Q: What is the target, and where does the antibody sit?

A: It is a response regulator receiver domain-containing protein from Sphingobacterium. The site spans helices, strands and an acidic loop, and includes exposed aromatic side chains. Every structure and binding effect here is computed, not measured.

Q: The target sequence is: MRNYPIKLAFTDDSIFQQNMIQLLIERDTVFDLFFICGDGLDLIKRLEFEDELPEVCIIDFHMPNMGGVAAASEISARFPSIKLFGYTATTDFCEIKEFKRNGGVHVFPKTNPTSMLEKINSWTYNDDLCQV

The starting antibody Fv is: VH: QVQLQESGPGLVKPSQTLSLTCSFSGFSLSSPGNRVGWIRQPSGKGLEWLAHINSNGNAVYNPSLKSRLTISKDTSKNQVSLKITSVTAADTAVYFCARKNLRTRGFDSWGQGTLVTVSS VL: DIQMTQSTSSLSASVGDRVTITCRASQSIYKALNWYQQKPGKAVKLLIYWASNLQSGVPSRFSGSGSGTDYTLTISSLQQEDFATYFCQQDSSLALTFGQGTKLEIK

The predicted pose of the binder on its target:
């Protein structure tokens, strides 16, 4: 159905998580990794500059300068075409609810990144069908 | 195929404004994802990034030189220009223009460079 | 401003040698690091992007690795045409910076 990869940005200050996502995507034809950012403020600055936006952003909640919960509010307001997904180790249900209230699509635990990417692909595929 | 070529004055006197033009073919700044940047290299020294400009006209400047730099584009002519005000001998260098690609994040096509000498 | 340091300004090596060139960033650059090759009289050439991806047309003897602040370019079996100056460059911030360069010379 889709003839080109999903444009993806990833935001997490963890070097381990950055390496993991890059490894999973480099050999994958489903996603095209646009950029990696270390915090929400850096993500917003990059989105402001770019003339082509990612379709999907995956963002951690707890990062220096600006976390994912705060970033979600600004991203959903200024860049409404972006599907924003949380990827977090937190068990704080209030943070998860606030992320979704701020315009986040869904929150994934940091336990199975392959499953997360598969589900994001399914969301993107189903969204394309609804718009056709 | 992507090609870029720099043109400039060759010789500029101190305190004057240096103007450079990059003419390119094989891509356009009317399409998102392409950028054109300027990099310089003093004789026997390393590369120094100066500025780049996107298809939407957004520009980024080297912070140490920002007050002296202006980058602009003419999309219909496939040209990008750079101005450096108040030049000194420290601005003597070979000046390159190059295409920056959003996906690779690198300068994947470079001009051959043009020498600019600042001398009284 | 993110500073990029190539601690070795010059290396001597022979054809067939394995060569490693290092680059260090003043802060984490999240693998947003490119490697370039410069030879006199030739256009500068992009070799590696995103720390480890080969640019189209670059020989497989070139490889890149690293994460965080520490990155390397490796040439597995040096060829005559590989004697050149090599630059790293970060693209983590919108303001870009190059390392000082490492000149690879014939021994």
């Amino acid at each position: 159905m889709r003839n080109y990869p999903i444009k993806l940005a990833f935001t997490d200050d963890s070097i381990f998580q950055q390496n993991m996502i890059q490894l999973l995507i480099e050999r994958d034809t489903v996603f095209d990794l646009f950029f990696i950012c270390g915090d929400g403020l850096d993500l917003i600055k990059r989105l402001e500059f770019e003339d082509e936006l990612p379709e999907v952003c995956i963002i951690d909640f707890h990062m220096p300068n600006m976390g994912g919960v705060a970033a979600a509010s600004e991203i959903s307001a200024r860049f409404p075409s972006i599907k924003l997904f949380g990827y977090t180790a937190t068990t704080d249900f209030c943070e998860i609810k606030e992320f979704k209230r701020n315009g986040g699509v869904h929150v994934f635990p940091k336990t199975n990144p392959t499953s997360m990417l598969e589900k994001i692909n399914s969301w993107t595929y189903n969204d394309d069908l609804c718009q056709v | 195929q992507v090609q870029l070529q720099e043109s400039g004055p060759g010789l500029v006197k101190p305190s004057q404004t240096l103007s450079l033009t990059c003419s390119f073919s094989g891509f356009s700044l009317s399409s998102p994802g392409n950028r054109v940047g300027w990099i310089r290299q003093p004789s026997g020294k390393g590369l120094e990034w100066l500025a780049h400009i996107n298809s939407n006209g957004n520009a980024v400047y080297n912070p140490s030189l920002k007050s002296r730099l202006t980058i602009s584009k003419d999309t219909s002519k496939n040209q990008v220009s750079l101005k450096i005000t108040s030049v000194t001998a420290a601005d003597t260098a070979v000046y390159f223009c190059a295409r920056k690609n959003l996906r690779t994040r690198g300068f994947d096509s470079w001009g051959q460079g043009t020498l600019v000498t600042v001398s009284s | 401003d993110i500073q990029m340091t190539q601690s070795t300004s010059s290396l001597s090596a022979s054809v067939g040698d394995r060569v490693t060139i290092t680059c260090r960033a003043s802060q984490s650059i999240y693998k947003a690091l490119n490697w370039y090759q410069q030879k006199p009289g030739k256009a500068v050439k992009l070799l590696i992007y995103w720390a480890s991806n080969l640019q189209s047309g670059v020989p497989s003897r070139f490889s890149g690795s690293g994460s965080g602040t520490d990155y390397t370019l490796t040439i597995s079996s040096l060829q005559q045409e590989d004697f050149a100056t090599y630059f790293c460059q970060q693209d983590s911030s919108l303001a870009l910076t190059f390392g000082q360069g490492t000149k690879l010379e014939i021994k």

How are residues labelled?

A: H: and L: mark the heavy and light chains, and unprefixed residues are the target's. Numbering is sequential along each chain. Each step is compared with the parent, the best design so far.

Q: What does asparagine in place of L:Tyr30 do?

A: The tyrosine rests against Gln18 and Gly38. The variant scores below the parent. It has no reliable pose, so the cause is unclear.

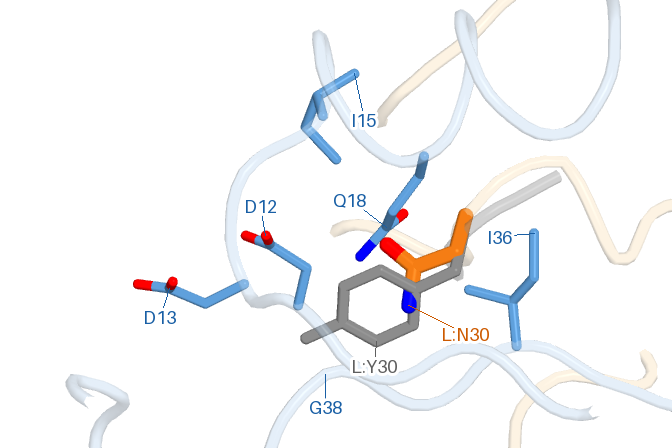
Asparagine (orange) in place of L:Tyr30 (gray), with the target's Gln18, Ile36 and Gly38 in blue. Throughout, dashed lines are the polar contacts of just the one model drawn; the text follows the consensus of the predictions, so the two can differ.

Q: And leucine in place of L:Trp50?

A: The tryptophan covers Phe34, Phe35 and Ile36 and makes a backbone hydrogen bond to Gln22. Predicted binding is about unchanged, and the parent stays. Leucine finds no stable contact and L:Lys31 loses its bond to Asn19, but a new hydrogen bond from H:Asn58 to the Glu48 backbone may compensate.

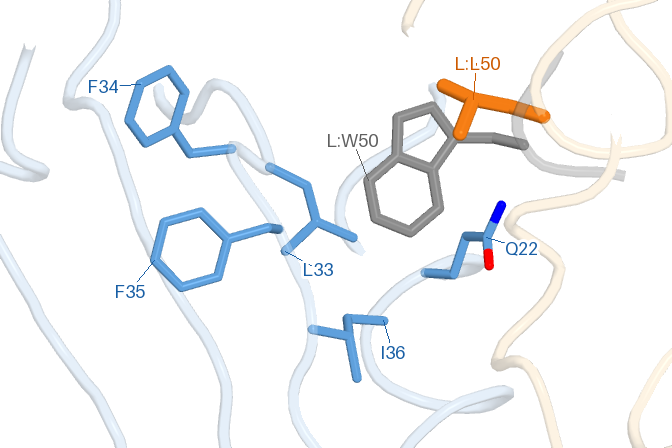
Leucine in place of L:Trp50, with Gln22, Phe34, Phe35 and Ile36.

Q: What about threonine in place of H:Ala59?

A: The alanine only grazes Phe49. This variant scores above the parent and replaces it. Threonine's contact is just as marginal, leaving the gain unexplained.

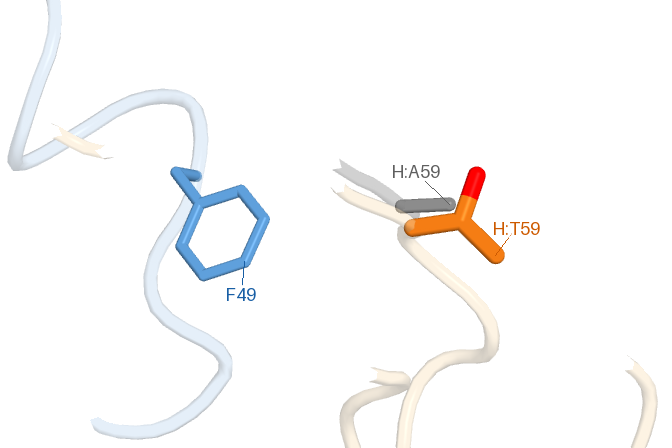
Threonine in place of H:Ala59, with Phe49.

Q: Suppose lysine in place of H:Asn54 comes with phenylalanine in place of L:Ser92?

A: The asparagine hydrogen-bonds to the Phe49 backbone and lies against Phe49 and Asp51, while the serine brushes Arg46. The pair scores far below the parent, with no dependable pose. A lost bond or crowding could be responsible, but neither substitution can be blamed alone.

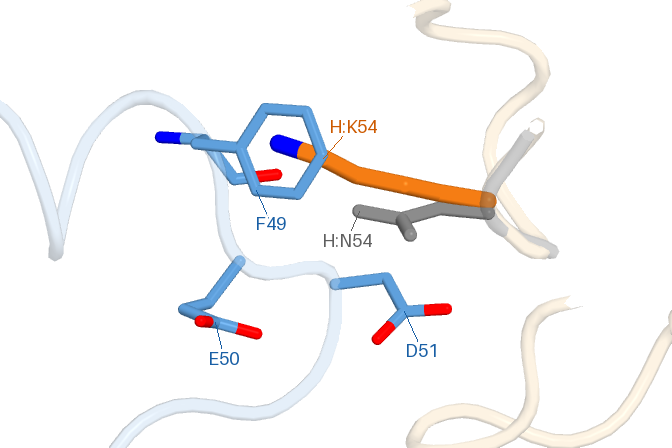
Lysine in place of H:Asn54, overlaid on the parent's pose, with Phe49, Glu50 and Asp51.

Q: How does phenylalanine in place of L:Tyr30 fare?

A: In this parent, the tyrosine touches Gln18, Ile36, Cys37 and Gly38. The two score about level, so tyrosine stays. The ring keeps most of those contacts, suggesting the hydroxyl is dispensable, although L:Lys31 loses packing against Asn19 and L:Asp91 its backbone bond to Arg46.

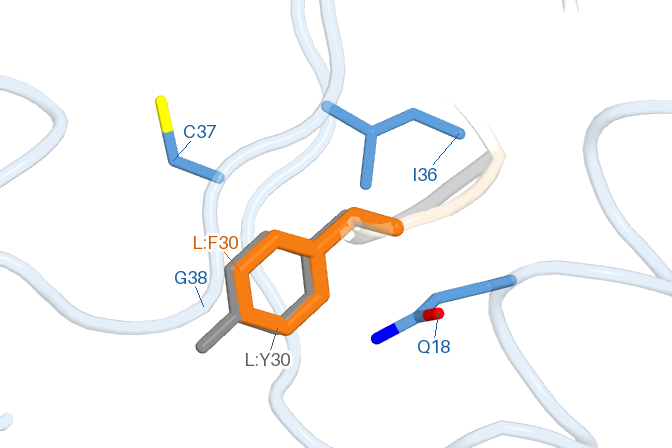
Phenylalanine in place of L:Tyr30, with Gln18, Ile36 and Gly38.

Q: And histidine in place of L:Lys31?

A: The lysine lies along Gln18, Asn19 and Gln22, hydrogen-bonding to the latter two. The variant is predicted to bind far more weakly. Its pose is uncertain, but the shorter, mostly neutral histidine probably cannot reproduce those bonds.

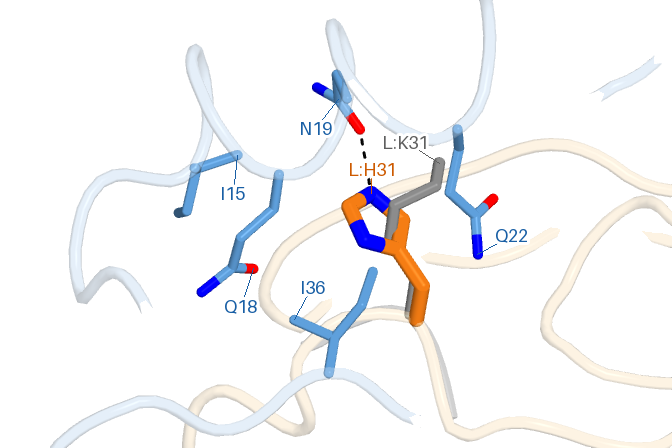
Histidine in place of L:Lys31, with Gln18, Asn19 and Gln22.

Q: What about arginine in place of L:Lys31?

A: The same contacts with the helix amides are at stake. Arginine scores below the parent and yields no trustworthy pose. Positive charge alone seems insufficient, and lysine's compact tip may fit better.

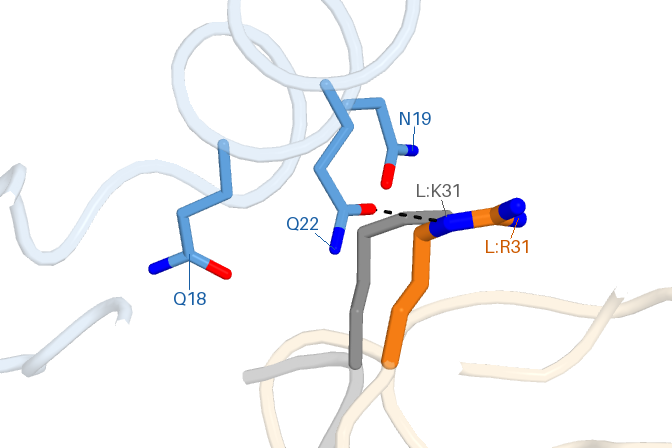
Arginine in place of L:Lys31, with Gln18, Asn19 and Gln22.

Q: What follows from phenylalanine in place of H:Val60?

A: The valine sits against Phe49. This design scores far below the parent. No pose is convincing, but a bulky ring may crowd the space that Phe49 occupies.

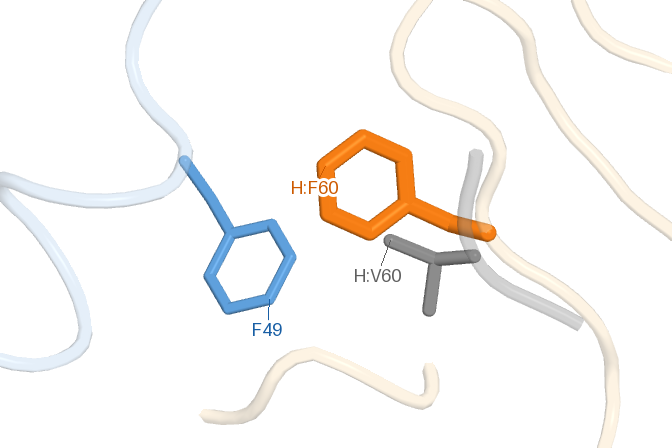
Phenylalanine in place of H:Val60, with Phe49.

Q: And asparagine in place of H:Arg35?

A: The arginine forms a salt bridge with Glu50 but sits near the positive Arg46. Predicted binding holds about steady, and the parent is kept. Asparagine merely skims Phe49, so relief from repulsion may offset the lost bridge.

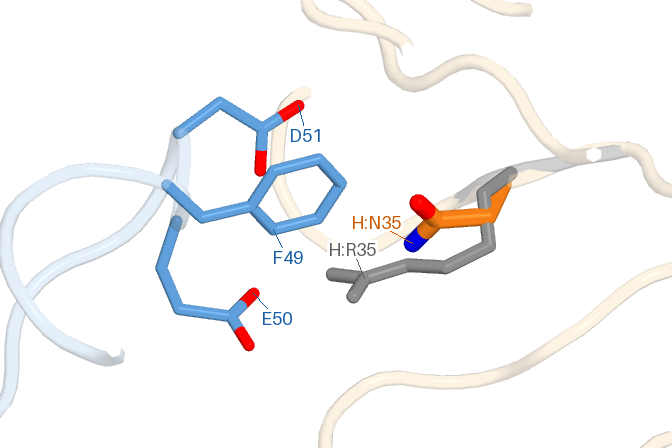
Asparagine in place of H:Arg35, with Phe49, Glu50 and Asp51.

Q: How about glycine in place of H:Arg35?

A: Again the old residue pairs with Glu50 close to Arg46. Glycine is predicted to bind far more weakly, with no settled pose. Since asparagine also gives up the bridge, the likelier cause is a cavity or a looser backbone.

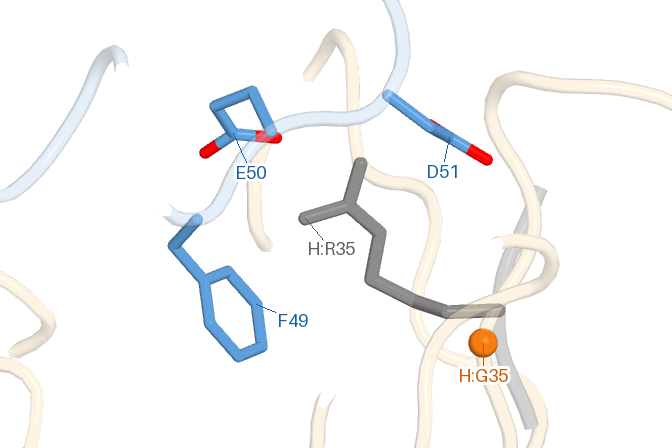
Glycine in place of H:Arg35, with Phe49, Glu50 and Asp51.

Q: What does phenylalanine in place of H:Arg103 do?

A: This arginine forms salt bridges with Asp32 and Glu52 and leans on Phe34. The substitution scores far below the parent. Its placement is unresolved, but a neutral ring cannot pair with either acid, which plausibly explains the drop.

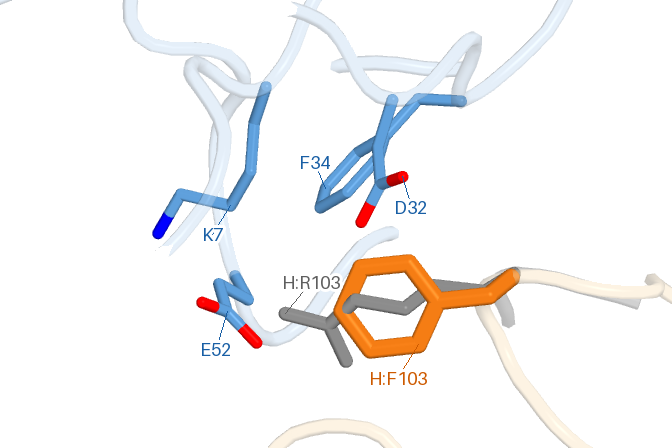
Phenylalanine in place of H:Arg103, with Asp32, Phe34 and Glu52.

Q: And aspartate in place of H:Arg105?

A: The arginine contacts Phe35, with the like charge of Arg46 nearby. The variant is predicted to bind much more weakly and cannot be placed reliably. An acid might complement Arg46, but perhaps the long side chain's packing matters more.

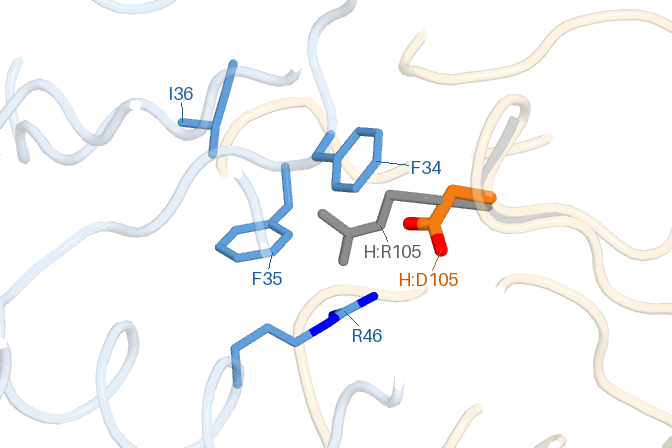
Aspartate in place of H:Arg105, overlaid on the parent's pose, with Phe35 and Arg46.

Q: What about serine in place of L:Tyr30?

A: The ring spans Gln18 and Ile36 through Gly38. Serine scores about even with the parent and is not carried forward. It hydrogen-bonds to Gln18 and touches Ile36, while L:Lys31 loses its bond to Gln22, so gains and losses may cancel.

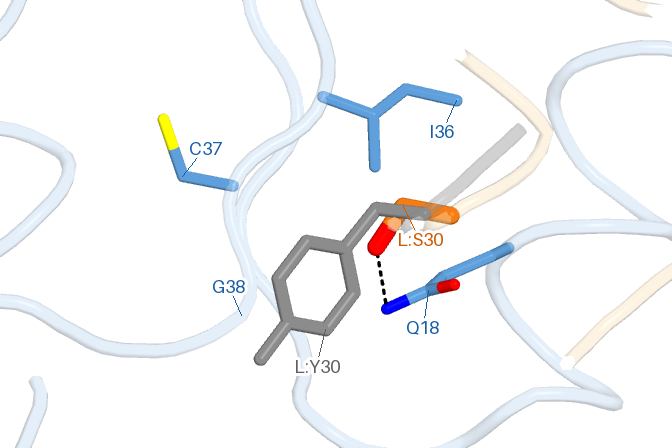
Serine in place of L:Tyr30, with Gln18, Ile36 and Gly38.

Q: How does asparagine in place of L:Tyr30 fare on the current parent?

A: The tyrosine still meets Gln18, Ile36, Cys37 and Gly38. This time the variant is predicted to bind more tightly, and it becomes the parent. Asparagine hydrogen-bonds to Gln18 and nestles against it and Ile36. Pairing amides may help, but the same substitution scores below its parent when H:Thr59 is absent, and the contacts do not explain that difference.

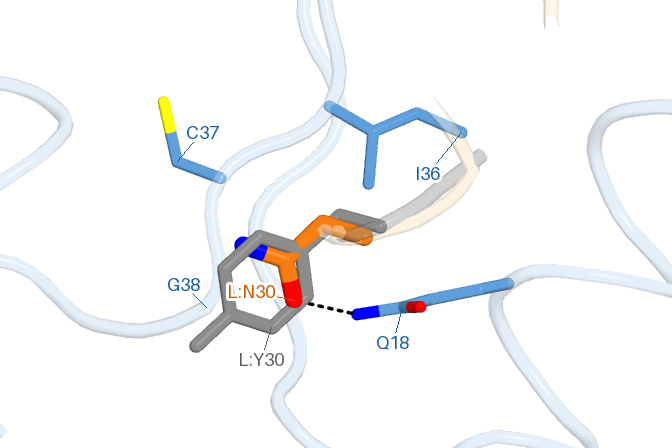
Asparagine in place of L:Tyr30, with Gln18, Ile36, Cys37 and Gly38.

Q: What about isoleucine in place of H:Leu102, together with leucine in place of L:Ser52?

A: H:Leu102 touches Phe34 and Glu52, and the serine hydrogen-bonds to Gln22. The pair scores above the parent, and both are carried forward. H:Ile102 contacts Phe34 and Glu50, L:Leu52 rests on Gln22, and L:Asp91 gains a salt bridge with Arg46. Better packing or that bridge could contribute, but this step cannot separate the substitutions.

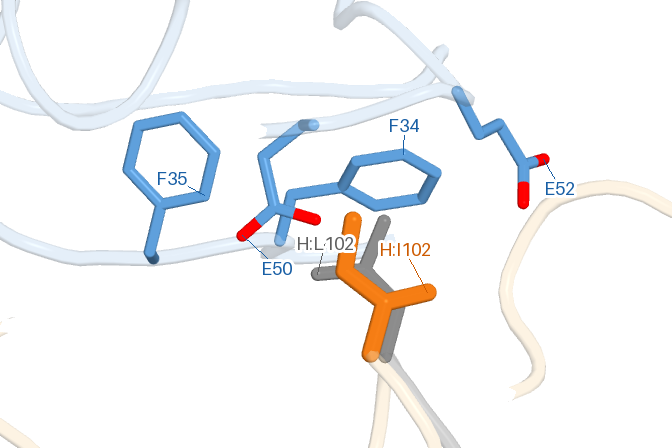
Isoleucine in place of H:Leu102, with Phe34, Glu50 and Glu52.

Q: And glutamate in place of L:Asp91?

A: The aspartate holds Arg46 through a salt bridge and a backbone hydrogen bond. Glutamate scores far below the parent. Only the backbone bond survives, and L:Asn30 and L:Lys31 lose touch with Ile36. The extra methylene probably misplaces the charge and shifts the light chain.

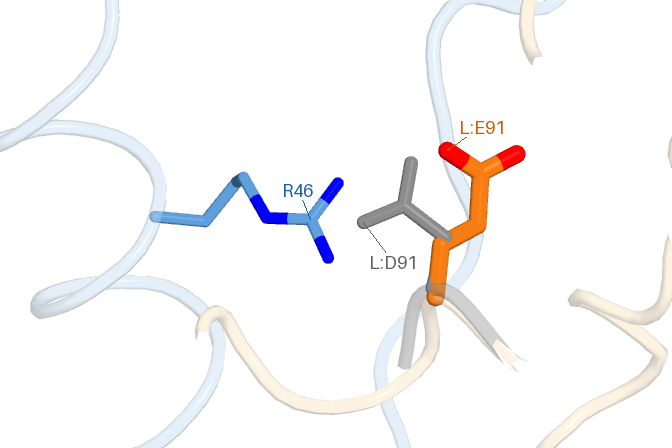
Glutamate in place of L:Asp91, with Arg46.

Q: What does leucine in place of H:Ile102 do?

A: The isoleucine lies against Phe34 and Glu50. The reversion is predicted to bind more weakly, so isoleucine stays. Leucine meets Phe34 and Glu52, while H:Asn56 loses its backbone bond to Asp51 and L:Leu94 its contact with Arg46. This isolates a benefit from isoleucine, whose branching near the backbone may seat the surrounding loops better.

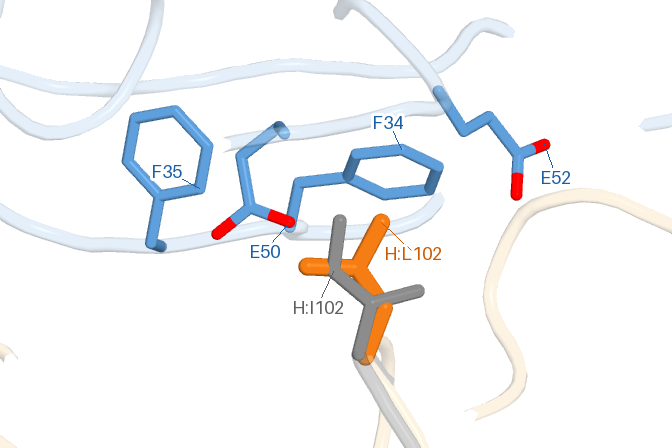
Leucine in place of H:Ile102, with Phe34, Glu50 and Glu52.

Q: Which design ranks highest overall?

A: The one carrying H:Thr59, H:Ile102, L:Asn30 and L:Leu52. It scores far above the start, with moderate confidence in its predicted interface.

Its sequence is: VH: QVQLQESGPGLVKPSQTLSLTCSFSGFSLSSPGNRVGWIRQPSGKGLEWLAHINSNGNTVYNPSLKSRLTISKDTSKNQVSLKITSVTAADTAVYFCARKNIRTRGFDSWGQGTLVTVSS VL: DIQMTQSTSSLSASVGDRVTITCRASQSINKALNWYQQKPGKAVKLLIYWALNLQSGVPSRFSGSGSGTDYTLTISSLQQEDFATYFCQQDSSLALTFGQGTKLEIK

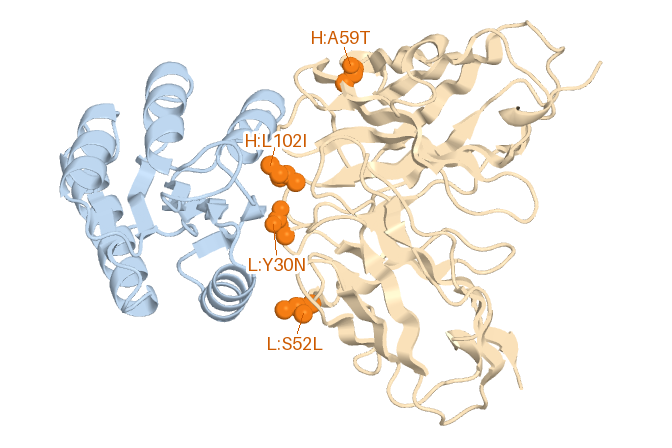
The whole complex, with the target pale blue, the binder pale orange and side chains differing from the start as orange spheres.

Q: What does this target want from a binder?

A: The predictions favor compact residues around Phe49, with H:Val60 against it and H:Asn54 and H:Asn58 bonding to its backbone. Near Phe34 they favor branched, hydrophobic H:Ile102 and positive H:Arg103, which reaches Asp32 and Glu52, with the long H:Arg105 against Phe35. Arg46 suits the short acid L:Asp91, and the helix amides suit L:Lys31. L:Asn30 is favored alongside H:Thr59, whose own benefit remains unexplained.

They disfavor phenylalanine in place of H:Val60 or H:Arg103, glycine in place of H:Arg35, and charge reversal at H:Arg105. Even keeping the charge is not enough at L:Lys31 and L:Asp91, where predicted binding appears to depend on length and shape too.